Side chains at the interface of a minibinder and a Pseudomonas DUF2845 protein

The surface our binder covers is a patch of strands and neighbouring loops on a DUF2845 domain-containing protein from an unclassified Pseudomonas. It mixes nonpolar side chains, charged groups and exposed backbone. All structures and binding effects here are computed; none has been measured.

The target sequence: MKLNIWMIGVALMLAASGNDQASMRCASGLIDEGDTISAVVSRCGQPANRRVSAPAVNADGVQAYKSVTVEDWVYGPANGLYQYLRFIDGKLVSIRSARK

The 69-residue starting binder: SSDYSDEELREIIKEAARNDPEIARLLKALKKLGVSSSSDFVKGAFRNYPNDPQVLIYILKRQIRYLQQ

Predicted complex (target, then binder):
């Protein structure tokens, strides 16, 4: 039995298609990690779903030192494709695609 | 908010570094810059975001950039 390049290539391609990506094509252009919320809305429109998590707070209710705002956005479905974006302090840090 | 003991935070930090090579790399870089993993900064970050490696990575990178200015 030989482990061939075909099986390795197929496995790698499947893993890549279901994972994080550095950029995404939208109707009005590409978006990349590091882009602002406004740039993403300009290129891709409003998301189907948007969740905003406020910065962490200390026990006294004051914003924890150097805490961040997180936004989790969903685009799609488009032909079963969903795209999940994460912004930290208004900058795109993650794009993940998945088919459901 | 979460109220972890120092021992619990140490284990959270160790487990995060074990599971995520980028976190391990960033903690090592911070240590070289004088910020140990037992510092109030590192403990605070992991207390606030114990289960969010993307946020932890962002916060650690931001601190490294700040210290290198």
């Amino acid at each position: 039995m030989k482990l061939n390049i075909w099986m390795i290539g197929v496995a790698l391609m499947l893993a890549a298609s279901g994972n994080d990506q550095a950029s995404m094509r939208c109707a009005s252009g590409l978006i990349d990690e590091g882009d602002t919320i406004s740039a993403v809305v300009s290129r891709c429109g409003q998301p189907a779903n948007r969740r905003v998590s406020a910065p962490a707070v200390n026990a006294d209710g004051v914003q924890a030192y150097k805490s961040v705002t997180v936004e989790d956005w969903v685009y799609g479905p488009a032909n079963g494709l969903y795209q999940y974006l994460r912004f930290i302090d208004g900058k795109l840090v993650s794009i993940r695609s998945a088919r459901k | 908010s979460s109220d972890y003991s120092d021992e619990e935070l140490r284990e959270i930090i160790k487990e995060a570094a074990r599971n995520d090579p980028e976190i391990a790399r960033l903690l090592k870089a911070l240590k070289k810059l004088g910020v140990s993993s037992s510092s109030d900064f590192v403990k605070g970050a992991f207390r606030n975001y114990p289960n969010d490696p993307q946020v932890l990575i962002y916060i650690l990178k931001r601190q490294i950039r700040y210290l290198q200015q």

Each step makes one or two substitutions in the binder and compares the result with the reference, the best design so far.

If we introduce leucine in place of Tyr49, we see looser predicted binding. This loop tyrosine hydrogen-bonds to the backbone of target Ala56 and Val68 and rests against Ala56 and Ser67. Leucine has neither ring nor hydroxyl, which may be why the variant has no reliable placement.

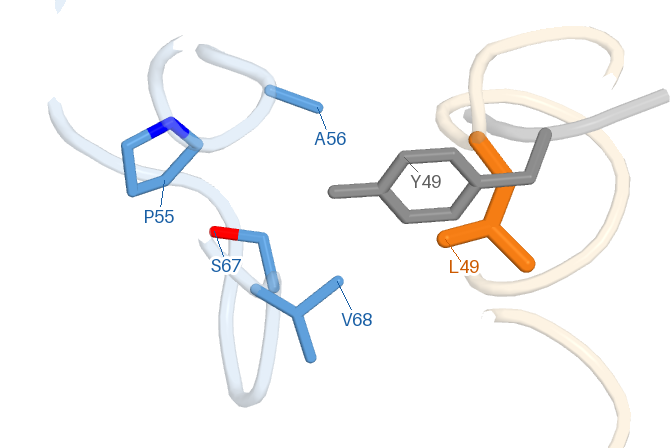
Leucine in place of Tyr49, overlaid on the reference pose near target Ala56, Ser67 and Val68, with the old side chain gray, the new one orange and target residues blue. In every panel, a dashed line is a polar contact in that particular model; the description keeps to bonds found in a majority of the models.

Per the model, binding with arginine in place of Tyr58 moves downward. The tyrosine, in helix 4, lies against target Val68 and Ile88. A charged group probably suits these nonpolar neighbours poorly, and the docking becomes uncertain.

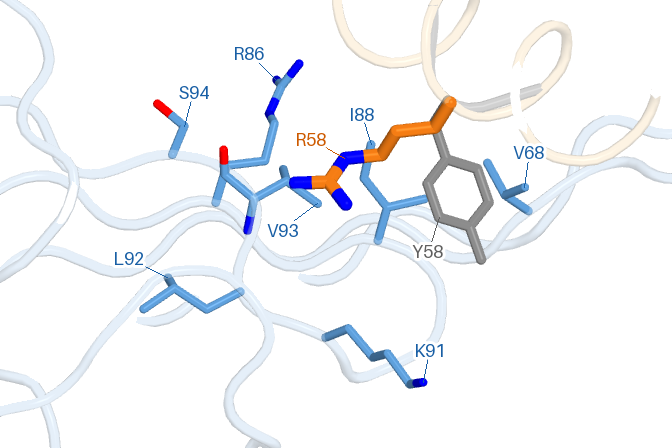
Arginine in place of Tyr58, overlaid on the reference pose near target Val68 and Ile88.

Should the binder carry serine in place of Asp52, its predicted affinity falls sharply. This loop aspartate forms a salt bridge with target Arg86. Neutral serine cannot supply that pairing, a likely reason why no dependable complex emerges.

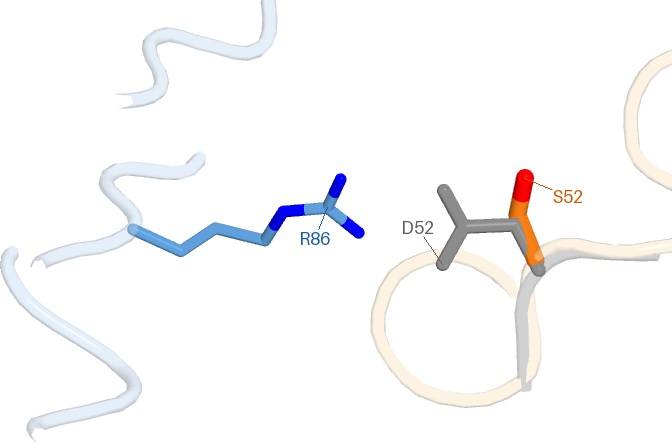
Serine in place of Asp52, overlaid on the reference pose beside target Arg86.

Next comes aspartate in place of Ser1 with alanine in place of Asp52, and computed binding is far weaker, with the pose unresolved. Ser1, at the binder's tip, only grazes target Val57. Losing the Arg86 bridge again is the likelier cause, though this step cannot separate the two.

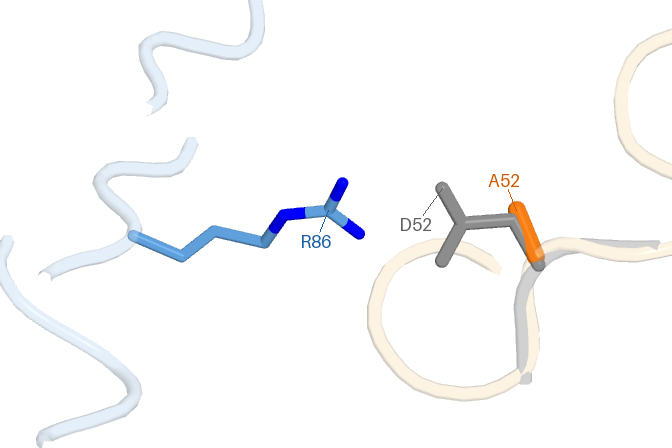
Alanine in place of Asp52, overlaid on the reference pose beside target Arg86.

Tryptophan in place of Ile59 and glutamine in place of Arg62 shift predicted binding very unfavorably. In helix 4, Ile59 touches target Val68, while Arg62 lies along target Lys66, hydrogen-bonds to its backbone and pairs with target Asp89. Added bulk or lost charge could each explain why the model cannot seat this variant.

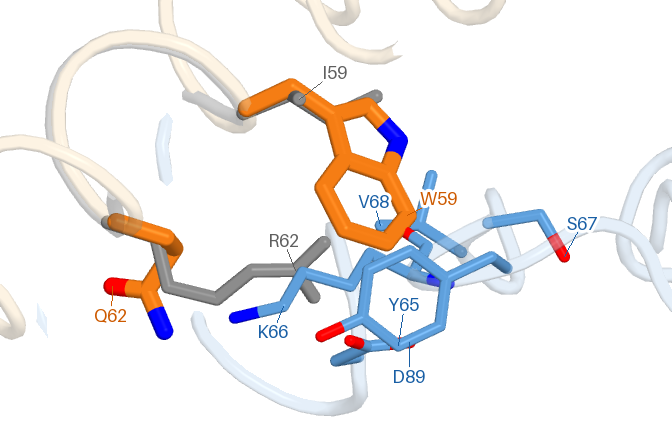
Tryptophan in place of Ile59 and glutamine in place of Arg62, overlaid on the reference pose near target Lys66, Val68 and Asp89.

With glutamine in place of Asn48 and arginine in place of Gln63, we see looser modelled binding and no trustworthy pose. Asn48, in helix 3, meets target Ala56, and Gln63, in helix 4, brushes target Lys66. Glutamine may be too long, or arginine may repel the lysine.

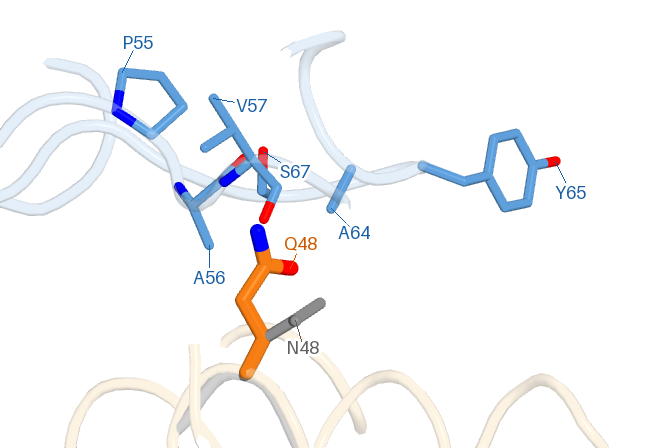
Glutamine in place of Asn48, overlaid on the reference pose near target Pro55 and Ala56.

After phenylalanine in place of Tyr49 and leucine in place of Ile59, predicted binding moves steeply downward and the placement is doubtful. Phenylalanine keeps the ring but lacks the hydroxyl that can bond to target backbone, while leucine alters the shape facing target Val68. Either may matter.

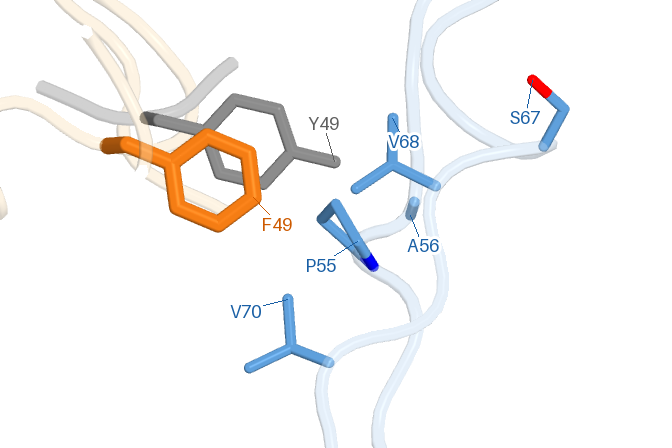
Phenylalanine in place of Tyr49, near target Ala56, Ser67 and Val68.

Should the binder carry tyrosine in place of Ile59, its expected affinity drops greatly, and no convincing complex forms. All three replacements at 59 have now fared badly, although only this one stands alone. The space beside target Val68 seems to suit isoleucine's compact, branched shape.

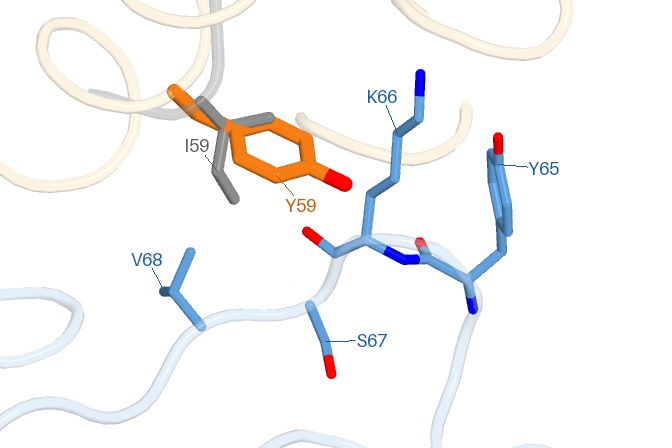
Tyrosine in place of Ile59, near target Lys66 and Val68.

For lysine in place of Asn48 with glutamate in place of Asp52, computed binding is much weaker, again without a settled pose. Lysine brings length and charge to target Ala56. Glutamate keeps the charge facing target Arg86 but reaches farther, so geometry may count too; the pair leaves this open.

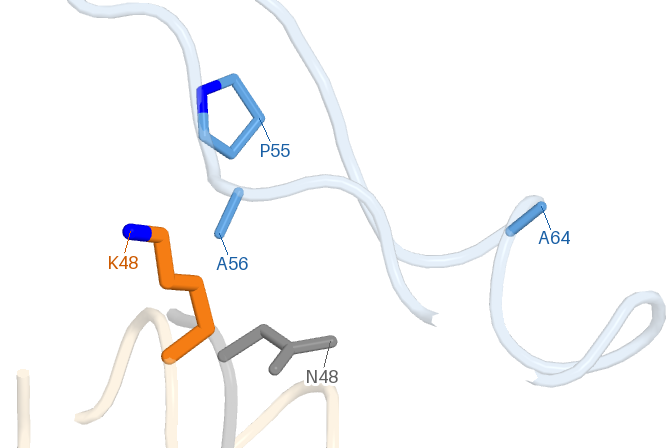
Lysine in place of Asn48, near target Pro55 and Ala56.

Lysine in place of Asp40 and glutamate in place of Gln54 shift predicted binding favorably. Position 40, in helix 3, has no lasting target contact with either residue. In helix 4, Gln54 hydrogen-bonds to target Arg86 and Ser94; glutamate keeps the Ser94 bond and makes a salt bridge with Arg86. Binder Val55 also gains contact with target Ile88. The new charge pair is a plausible cause, though not isolated, and both substitutions enter the reference.

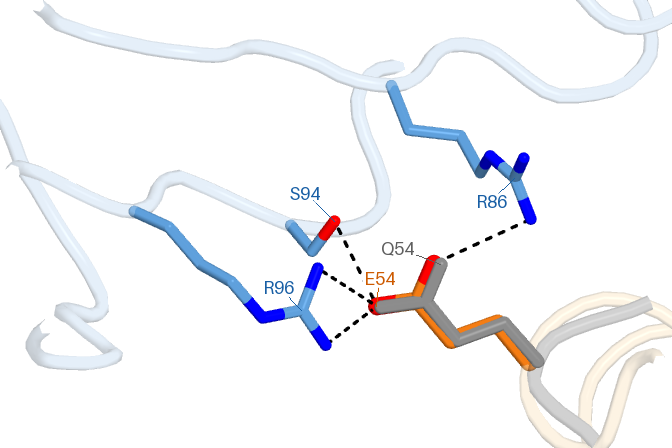
Glutamate in place of Gln54, with target Arg86, Ser94 and Arg96.

If we introduce phenylalanine in place of Tyr58, we see tighter predicted binding. The ring keeps target Val68 and Ile88 and adds Asp89 and Val93, while binder Val55 picks up Val68. Without a hydroxyl, it apparently settles better into this largely nonpolar site. We carry Phe58 forward.

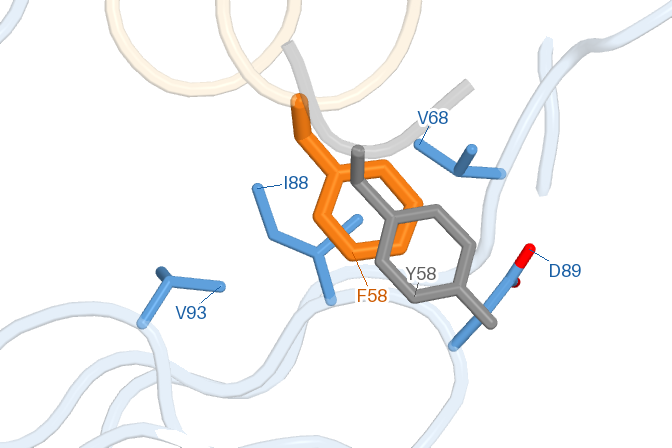
Phenylalanine in place of Tyr58, among target Val68, Ile88, Asp89 and Val93.

Per the model, binding with methionine in place of Asn51 moves neither up nor down. Neither residue at this loop position holds a target contact, and binder Val55 loses touch with target Val68 at no evident cost. The reference keeps Asn51.

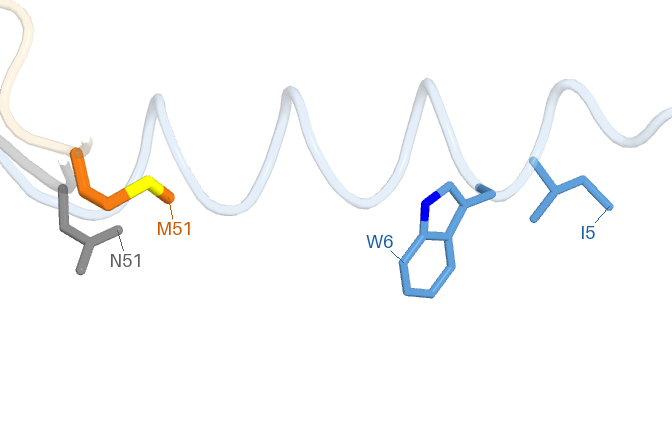
Methionine in place of Asn51, with target Ile5 and Trp6.

Should the binder carry isoleucine in place of Phe58, its predicted affinity falls sharply and its position becomes uncertain. Isoleucine is nonpolar but probably cannot span target Val68, Ile88, Asp89 and Val93. Taken with arginine and tyrosine, this suggests the site prefers a flat ring without a polar tip.

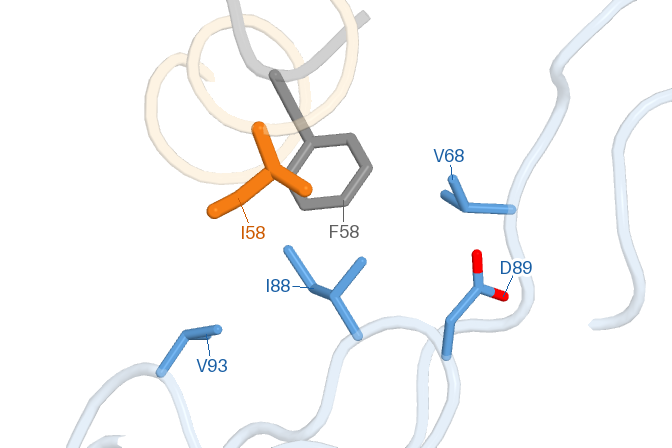
Isoleucine in place of Phe58, near target Val68, Ile88, Asp89 and Val93.

For phenylalanine in place of Leu56, modelled binding is weaker than the reference's. In helix 4, the leucine has no regular target partner, whereas the ring reaches target Trp6. Target Val68 gains binder Tyr49 and loses Val55. These contacts do not explain the decline.

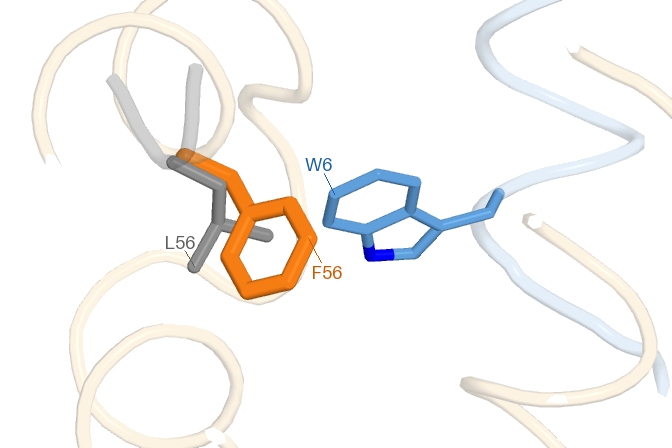
Phenylalanine in place of Leu56, with target Trp6.

Isoleucine in place of Phe41, in helix 3, shifts computed binding favorably. The phenylalanine touches only target Lys66; isoleucine touches both Tyr65 and Lys66. Binder Lys40 now meets Tyr65, and binder Tyr49 meets target Val68. The smaller side chain may let the helix nestle closer to this loop, and it joins the reference.

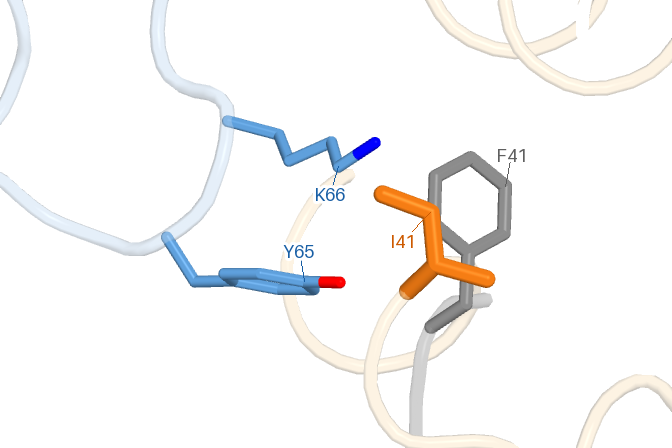
Isoleucine in place of Phe41, beside target Tyr65 and Lys66.

With valine in place of Ala45, also in helix 3, we see looser predicted binding. Alanine makes no steady target contact, while valine skims target Lys66 and the binder shifts. Binder Gln63 gains a hydrogen bond to Lys66, but binder Lys40, Ile41 and Tyr49 lose target Tyr65, Lys66 and Val68, respectively. The extra bulk seems to disturb the close fit.

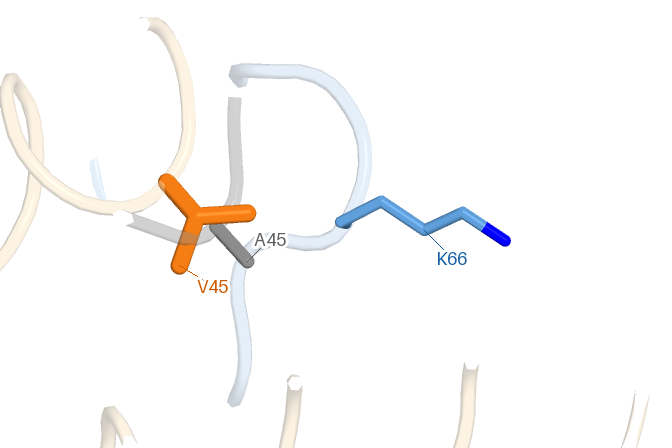
Valine in place of Ala45, beside target Lys66.

After isoleucine in place of Glu15 and glutamate in place of Gln63, predicted binding moves upward. Position 15, in helix 1, stays out of steady contact. At 63, a glancing touch on target Lys66 becomes a salt bridge. Charge complementarity would fit both this gain and the earlier loss with arginine, though each came with a second substitution. Both changes enter the reference.

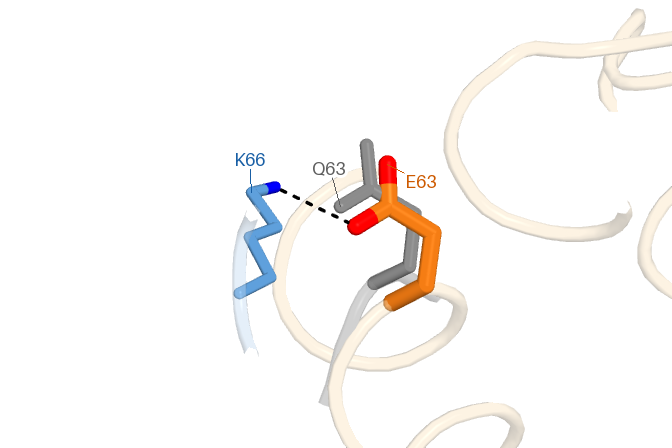
Glutamate in place of Gln63, beside target Lys66.

Should the binder carry tryptophan in place of Asp52, its expected affinity falls steeply. The bridge to target Arg86 disappears, the ring just grazes target Ala11, and the pose moves. Binder Arg47 finds target Ala54 and Ala56, and binder Tyr49 finds target Ser53. However, Tyr49 loses its backbone bond to Ala56, and binder Ile41 and Asn48 lose target Lys66 and Ala56. Every replacement tried suggests that Asp52 anchors the interface.

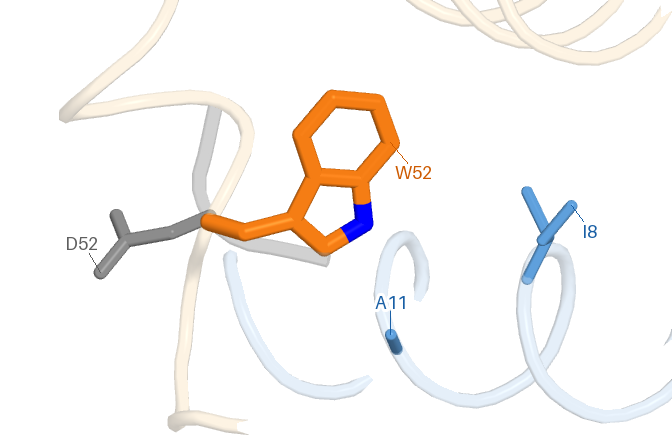
Tryptophan in place of Asp52, with the old binder overlaid on the new pose, near target Ile8 and Ala11.

The best design carries Ile15, Lys40, Ile41, Glu54, Phe58 and Glu63. Its modelled interface is confident, and its predicted binding is far better than at the start.

Its sequence: SSDYSDEELREIIKIAARNDPEIARLLKALKKLGVSSSSKIVKGAFRNYPNDPEVLIFILKREIRYLQQ

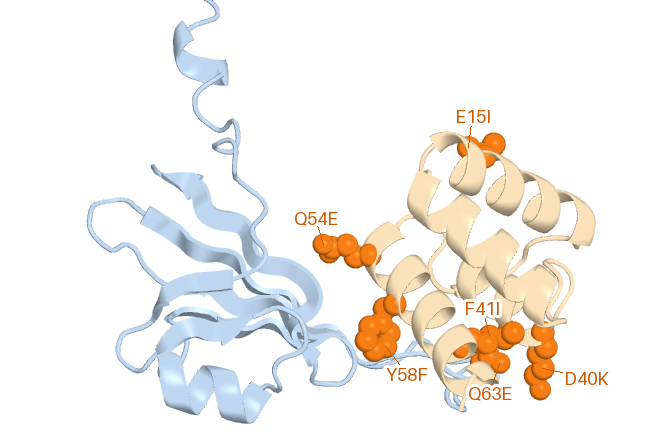
The final complex, target pale blue and binder pale orange, with side chains that differ from the start as orange spheres.

What does this target want? The predictions favor acidic binder residues facing its basic ones: Asp52 and Glu54 at target Arg86, and Glu63 at target Lys66, with binder Arg62 pairing with target Asp89. They favor phenylalanine at 58, supported by Val55 and Ile59, over the nonpolar patch of target Val68, Ile88 and Val93. Along the target's loops, they favor Tyr49 for backbone hydrogen bonds, a short Asn48, a compact Ile41 and a small Ala45. They disfavor replacing Asp52 or Tyr49, giving up the ring at 58, and adding bulk at 45, 56 or 59. One untested concern remains: binder Arg65 sits near the like charge of target Lys91.